Side-chain swaps in a minibinder against a bacterial cytoplasmic protein

The target is a bacterial cytoplasmic protein: MAQNEQFDFKVDTDNLYREDAITDLKVASIRRMIPVGADGKDDPGRAPVFYGHTQIMTPQGPLPLQAKLAANNLGEAIEAFPKAMEQEMAQMVQQIRKMQEEEQQKKQRDDSRIIVPGR

The starting binder is: SFEVMRGIQNEIQRDIRRGARSGDISALRFNEKILRVLIPQARRTGAVSDRNFQRLLYLLRRAREFIRELQQ

Predicted complex (target, then binder):
Amino acid sequence: MAQNEQFDFKVDTDNLYREDAITDLKVASIRRMIPVGADGKDDPGRAPVFYGHTQIMTPQGPLPLQAKLAANNLGEAIEAFPKAMEQEMAQMVQQIRKMQEEEQQKKQRDDSRIIVPGR
Amino acid sequence: SFEVMRGIQNEIQRDIRRGARSGDISALRFNEKILRVLIPQARRTGAVSDRNFQRLLYLLRRAREFIRELQQ
Repeated sequence: MAQNEQFDFKVDTDNLYREDAITDLKVASIRRMIPVGADGKDDPGRAPVFYGHTQIMTPQGPLPLQAKLAANNLGEAIEAFPKAMEQEMAQMVQQIRKMQEEEQQKKQRDDSRIIVPGR
Repeated sequence: SFEVMRGIQNEIQRDIRRGARSGDISALRFNEKILRVLIPQARRTGAVSDRNFQRLLYLLRRAREFIRELQQ
């Protein structure tokens, strides 16, 4: 546990949202965060926030994709969803491939050292 | 956020049980890489609470420790 870790359970009443979960029951999961005040009523002074989530199946297992959507309403969030997921997929695949290549190169180096005994 | 965290938690727990039973950690290795991507992403976007961020770090540590144990 980190030395600076101190759990604070105080609710930030200036940063409250009502969360809606919206899905097409197939590919899309959209979280719509509607700003609210401490009384639970809508706070029109703050803009809503949208997040998208999906997953794709790979030979190694499911790969979750998630991103903040550039949107001010649900219609815009739905329109933004495909490209946001495509961009997130490209980034994750690239990062995972790099990690796999590093593991493979390290394994080949270690196997070569075992085959050539030192003196 | 909560549903994503519960899903990842279930996957890691399932992967560790499989590894302990059969020695097959291929799914765990994949999910460990996913966590290594998700943790910086969660920090950058602010999409997770500090508590959920610490849970992601905990899951990553458990995965890495188990992988290390089976590589002995």

All structures and changes in binding described here are computed, not measured.

The binder's loop residue Ser49 has no steady target contact. Does the Ser49 to Arg variant bind more tightly than the starting design, the first reference? No; predicted binding is far weaker. No reliable pose emerges, and the old contacts do not explain why.

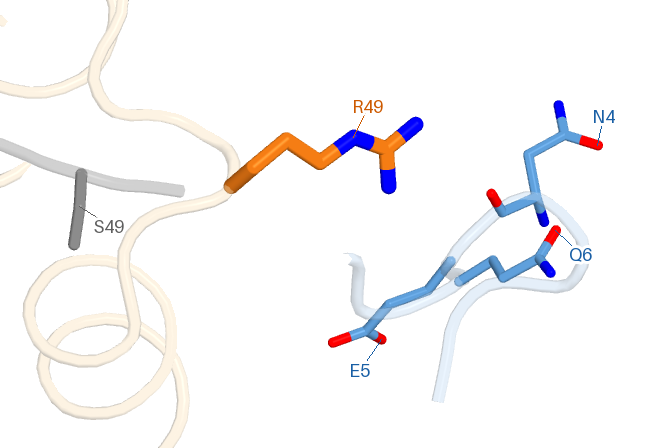
Ser49 to Arg overlaid on the reference pose, with the old side chain gray, the new one orange, and target Asn4, Glu5 and Gln6 blue. Throughout, dashed lines are the polar contacts of just the one model drawn; the discussion ignores those that don't recur across predictions.

The binder's Phe30, in its second helix, rests against target Gln60, Gly61 and Ile96. Does Phe30 to Ile weaken the interaction? Yes, it greatly weakens the predicted interaction. The binder's placement becomes uncertain, perhaps because isoleucine cannot span the target's loop and helix as the ring does.

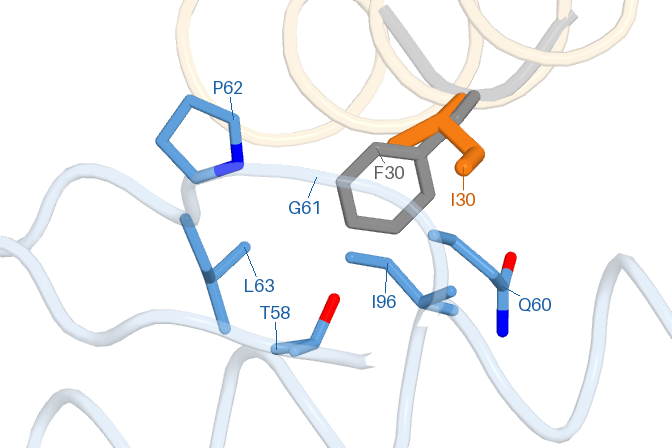
Phe30 to Ile overlaid on the reference pose, near target Gln60, Gly61 and Ile96.

In the binder's first helix, Val4 grazes target His53 and Gln66, while binder Asn10 and Ser49 lack steady contacts. Is a variant with Val4 to Phe, Asn10 to Arg and Ser49 to Arg predicted to bind more strongly? No, it appears to bind far more weakly, with no dependable pose. Arg49 does this alone, so the other swaps cannot be judged.

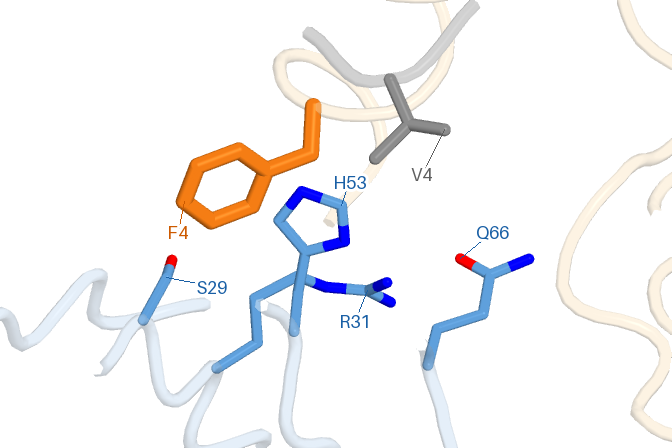
Val4 to Phe overlaid on the reference pose, near target Ser29, His53 and Gln66.

The binder's Lys33 lies against target Ile96, Met99 and Gln100 and forms a salt bridge with Glu103; binder Ile8 and Pro40 make no lasting contact. Is the variant with Ile8 to Phe, Lys33 to Ile and Pro40 to Asp the better binder? Yes, it is predicted better and becomes the reference. The pose shifts: Phe8 meets target Pro62, Leu63 and Pro64, Ile33 keeps lysine's packing without the bridge, and Asp40 hydrogen-bonds to target Gln95. Binder Phe30 leaves target Ile96, which binder Ile34 now reaches. Added nonpolar contact may help, but no single swap can take the credit.

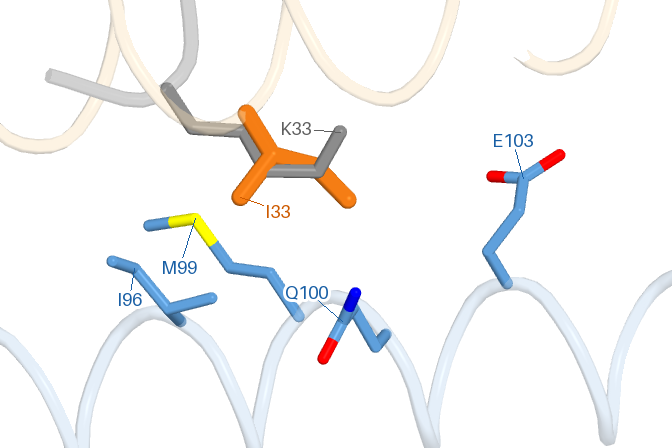
Lys33 to Ile beside target Ile96, Met99, Gln100 and Glu103.

The binder's Gln41 hydrogen-bonds to target Gln66 and touches Glu88. If Gln41 were swapped to Glu, would binding suffer? Yes, predicted binding would suffer badly. No clear pose remains, plausibly because the new carboxylate repels target Glu88.

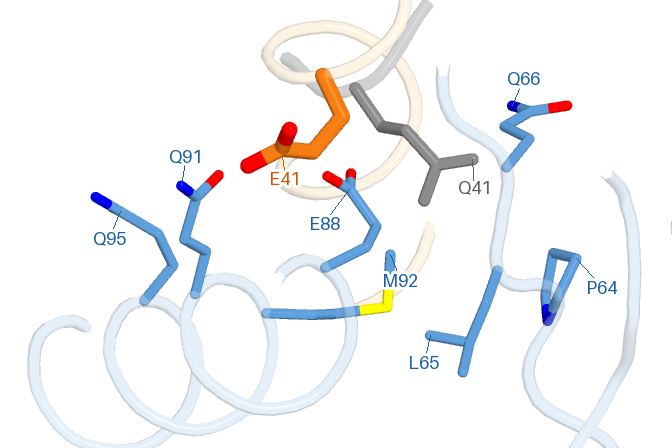
Gln41 to Glu beside target Gln66, Glu88 and Met92.

The binder's Asp40 hydrogen-bonds to target Gln95. Does the Asp40 to Gln variant bind more tightly than the reference? Yes, its predicted binding is tighter, and the swap is kept. Gln40 only brushes target Gln95 and Met99; binder Val48 gains target Gln66, while binder Phe8 loses target Leu63. Removing negative charge near the target helix bearing Glu88 may outweigh the lost bond.

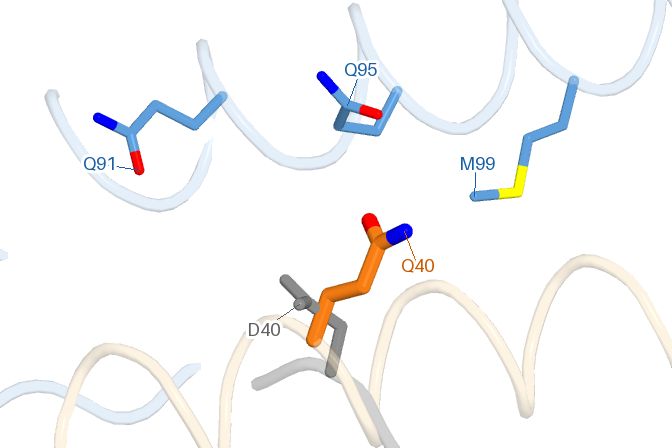
Asp40 to Gln beside target Gln91, Gln95 and Met99.

The binder's Ile34 touches target Leu63 and Ile96, its Leu38 touches target Pro64 and Met92, and its loop residue Asp24 has no steady partner. Do Asp24 to Glu, Ile34 to Ser and Leu38 to Phe together weaken the interaction? Yes, the modelled interaction weakens sharply, leaving no trustworthy pose. Serine may underfill this nonpolar patch, or phenylalanine may crowd it.

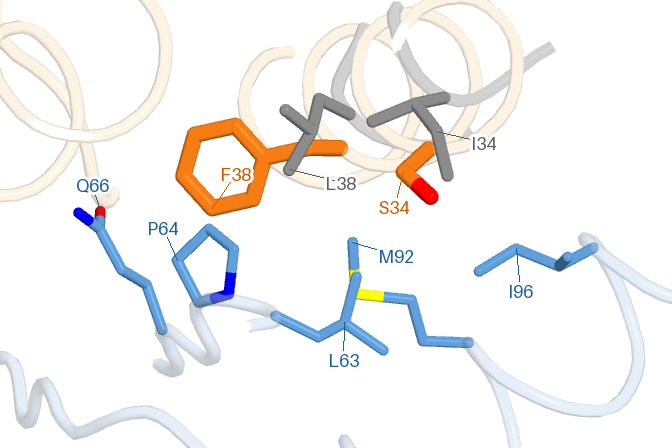
Leu38 to Phe and Ile34 to Ser beside target Leu63, Pro64, Met92 and Ile96.

The binder's loop residue Ala47 nestles against target Tyr51, Gln66 and Ala67, with a backbone hydrogen bond to Arg31. Binder Phe30 touches target Gln60, and binder Asp24 remains unengaged. Is a variant with Asp24 to Pro, Phe30 to Leu and Ala47 to Val predicted to bind more strongly? No, it appears far weaker and cannot be placed reliably. Losing the ring again could be responsible, as could extra bulk at position 47 or a stiffened loop.

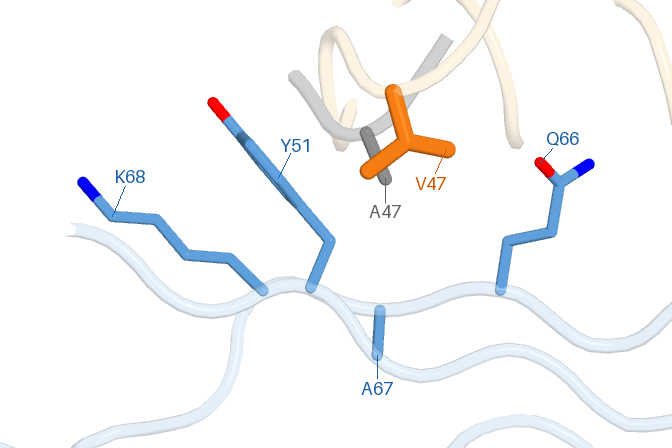
Ala47 to Val beside target Tyr51, Gln66, Ala67 and Lys68.

The binder's Gln41 now contacts only target Gln66, through packing and a hydrogen bond. Is the Gln41 to Ser variant the better binder? Yes, it is predicted far better and becomes the reference. Ser41 hydrogen-bonds to both target Gln66 and Glu88 and sits against Met92. A short, neutral hydroxyl seems to fit between these polar partners better than a longer amide or acid.

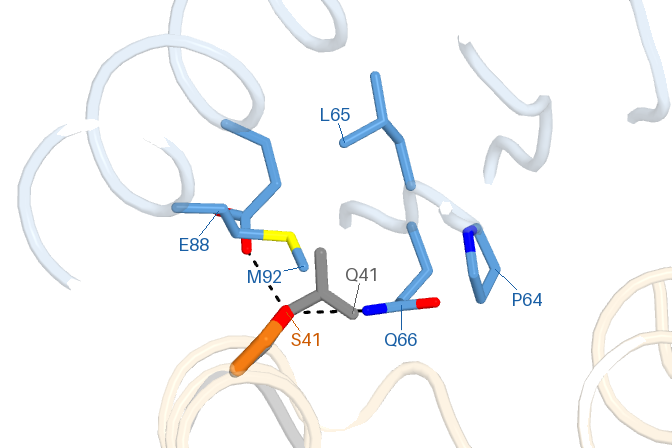
Gln41 to Ser beside target Gln66, Glu88 and Met92.

The binder's Val4 touches target Gln55 and Pro64, its Arg29 forms a salt bridge with target Glu103, and its Arg44 pairs with target Glu88 and hydrogen-bonds to Gln91. With Val4 to Asp, Arg29 to Ala and Arg44 to Ser, would binding suffer? Yes, severely in the prediction, which finds no settled pose. Removing both bridging arginines and charging a packing site are plausible causes, not separable here.

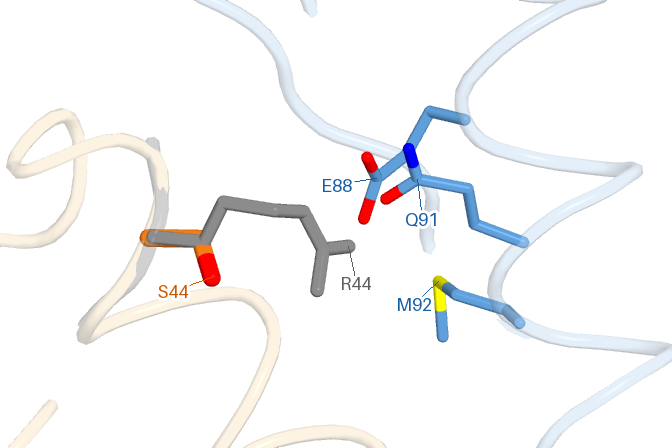
Arg44 to Ser overlaid on the reference pose, near target Glu88, Gln91 and Met92.

The binder's Phe2 skims target Glu19, its Val4 meets target Gln55 and Pro64, and its Ala47 adjoins target Tyr51, Gln66 and Ala67. Does a variant with Phe2 to Met, Val4 to Leu and Ala47 to Arg bind more tightly? No; computed binding is much weaker and the pose uncertain. Arginine may be too large for alanine's niche, though the other swaps could contribute.

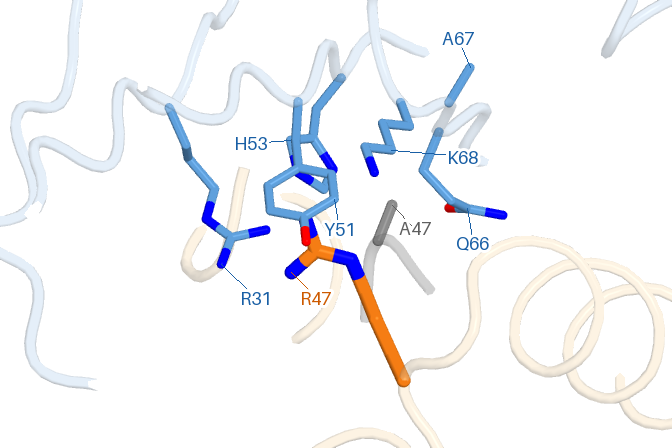
Ala47 to Arg overlaid on the reference pose, near target Arg31, Tyr51 and Gln66.

The binder's Ile33 leans on target Ile96, Met99 and Gln100. Does Ile33 to Arg weaken the interaction? Yes, the predicted loss is large. Arg33 gives up target Ile96 and, along with binder Arg36, bridges to target Glu103, while binder Arg29 loses its bridge. The new charge pairs apparently cannot repay the lost nonpolar fit.

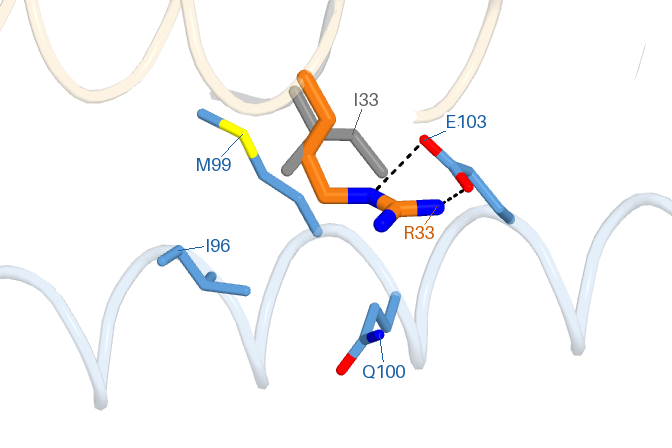
Ile33 to Arg beside target Ile96, Met99, Gln100 and Glu103.

The binder's Arg36 lies along target Met99. Is the Arg36 to Trp variant predicted to bind more strongly? No, it appears to bind much more weakly, without a convincing pose. The rigid ring may not fit where a flexible chain does, or the positive charge may matter near the target's glutamates.

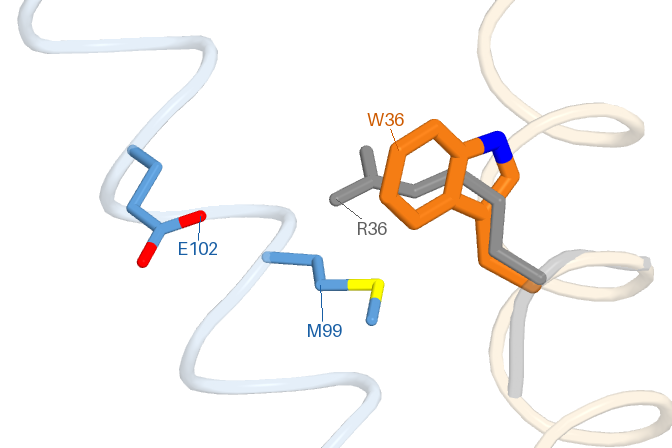
Arg36 to Trp overlaid on the reference pose, near target Met99 and Glu102.

The binder's Arg44 forms a salt bridge with target Glu88 and hydrogen-bonds to Gln91. Is the Arg44 to Asn variant the better binder? No, it is predicted far worse. Asn44 holds no steady contact, probably because it lacks both the reach and the charge.

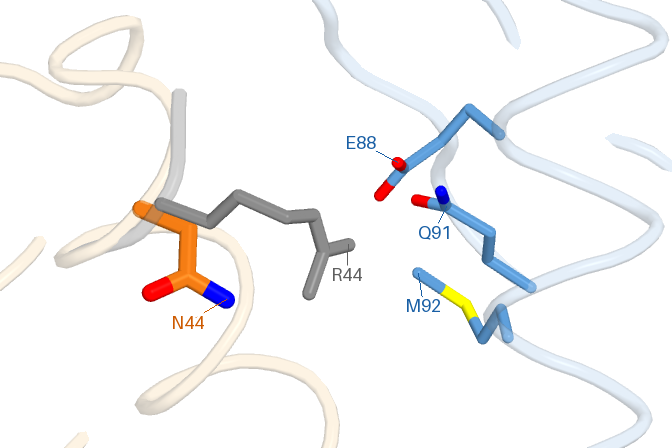
Arg44 to Asn beside target Glu88, Gln91 and Met92.

The binder's Phe2 grazes target Glu19, its Val4 touches target Gln55 and Pro64, and its Ile33 covers target Ile96, Met99 and Gln100. With Phe2 to Tyr, Val4 to Phe and Ile33 to Arg, would binding suffer? No, predicted binding would hold about steady, and the reference stays. Tyr2 brushes target Ser29, Phe4 spreads over target Ser29, His53, Thr54 and Gln55, and Arg33 again trades target Ile96 for Glu103. Since Arg33 alone is costly, one or both of the other swaps likely compensate.

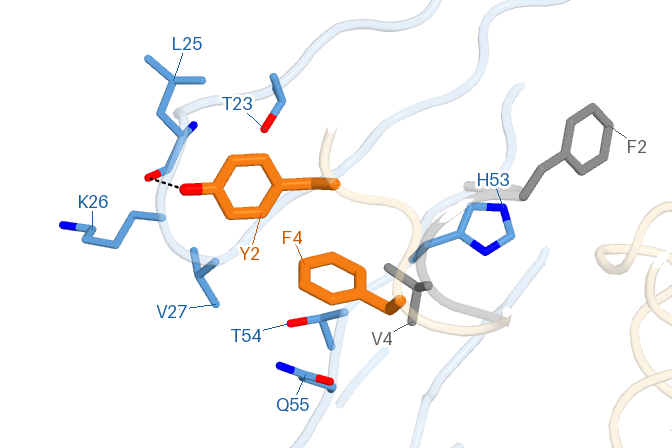
Val4 to Phe and Phe2 to Tyr beside target Thr23, Leu25, His53 and Gln55.

The binder's Arg29 pairs with target Glu103, its Val37 sits among target Met92, Gln95, Ile96 and Met99, and its Ala47 adjoins target Tyr51. Does a variant with Arg29 to Glu, Val37 to Pro and Ala47 to Leu bind more tightly? No; modelled binding is far weaker, with no reliable placement. Charge repulsion, a proline-disrupted helix or crowding could each be responsible.

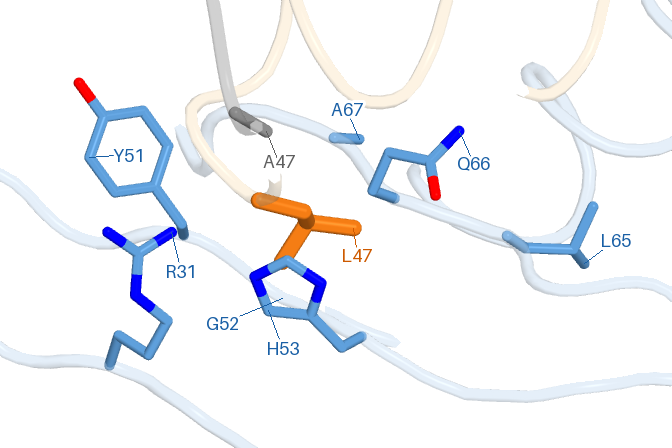
Ala47 to Leu overlaid on the reference pose, near target Arg31, Tyr51 and Gln66.

The binder's Ile33 contacts target Ile96, Met99 and Gln100. Does Ile33 to Met weaken the interaction? Yes, it is predicted to weaken it greatly. Met33 touches the same residues, and binder Leu38 gains target Leu63, so the contacts do not explain the loss. Isoleucine's stiffer, branched shape may matter.

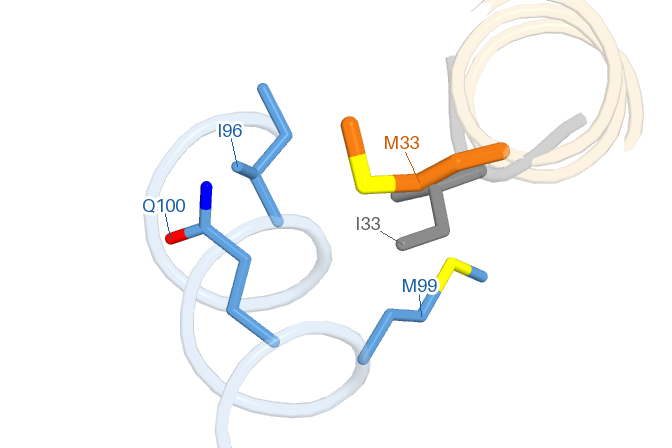
Ile33 to Met beside target Ile96, Met99 and Gln100.

The binder's Val4 rests on target Gln55 and Pro64. Is the Val4 to Phe variant predicted to bind more strongly? Yes, it appears to, and it becomes the reference. Phe4 covers target Ser29, His53, Thr54 and Gln55, and binder Phe2 settles onto target Thr23 and Leu25. The broad ring probably suits these strands, and may be what offsets Arg33 in the earlier combination.

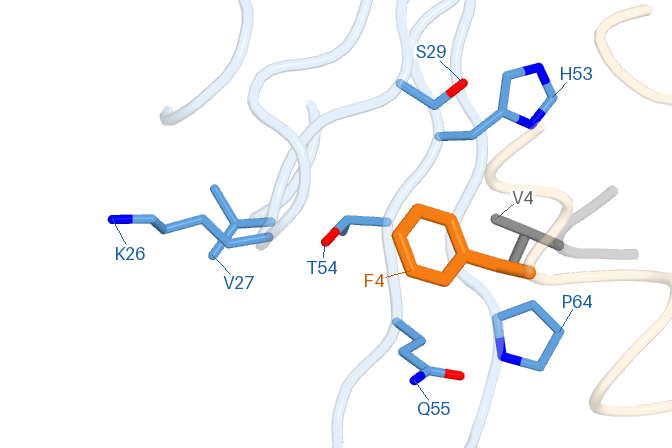
Val4 to Phe beside target Ser29, His53, Thr54 and Gln55.

The best design, predicted far better than the start and with a confidently modelled interface, carries Val4 to Phe, Ile8 to Phe, Lys33 to Ile, Pro40 to Gln and Gln41 to Ser: SFEFMRGFQNEIQRDIRRGARSGDISALRFNEIILRVLIQSARRTGAVSDRNFQRLLYLLRRAREFIRELQQ

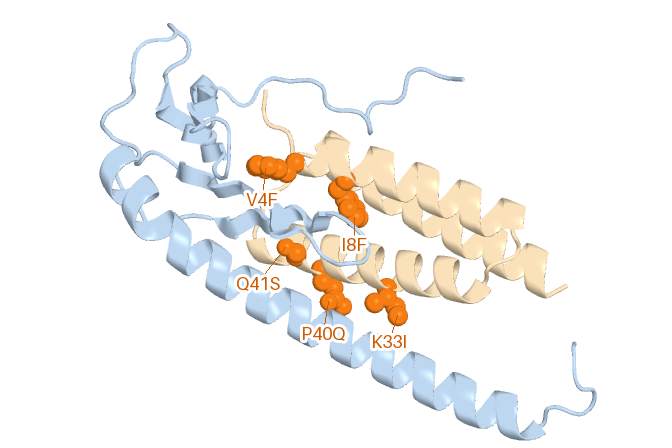
The final complex, with the target pale blue, the binder pale orange and side chains changed from the start as orange spheres.

The predictions favor a binder whose second helix lays nonpolar Ile33, Ile34, Val37 and Leu38 against target Met92, Ile96, Met99 and Pro64, with an aromatic ring at binder position 30. Around that core they favor a small hydroxyl at 41 for target Gln66 and Glu88, arginine at 44 for target Glu88, and glutamine over aspartate at 40. Phenylalanine at 4 extends the interface onto the target's strands. Binder Phe8 on target Pro64, binder Arg29 by target Glu103 and a small residue at binder position 47 also look useful, though these are tested only in combinations.

The predictions disfavor an acid at binder position 41, isoleucine at 30, arginine or methionine in place of Ile33, tryptophan at 36, a short neutral side chain at 44 and arginine at 49.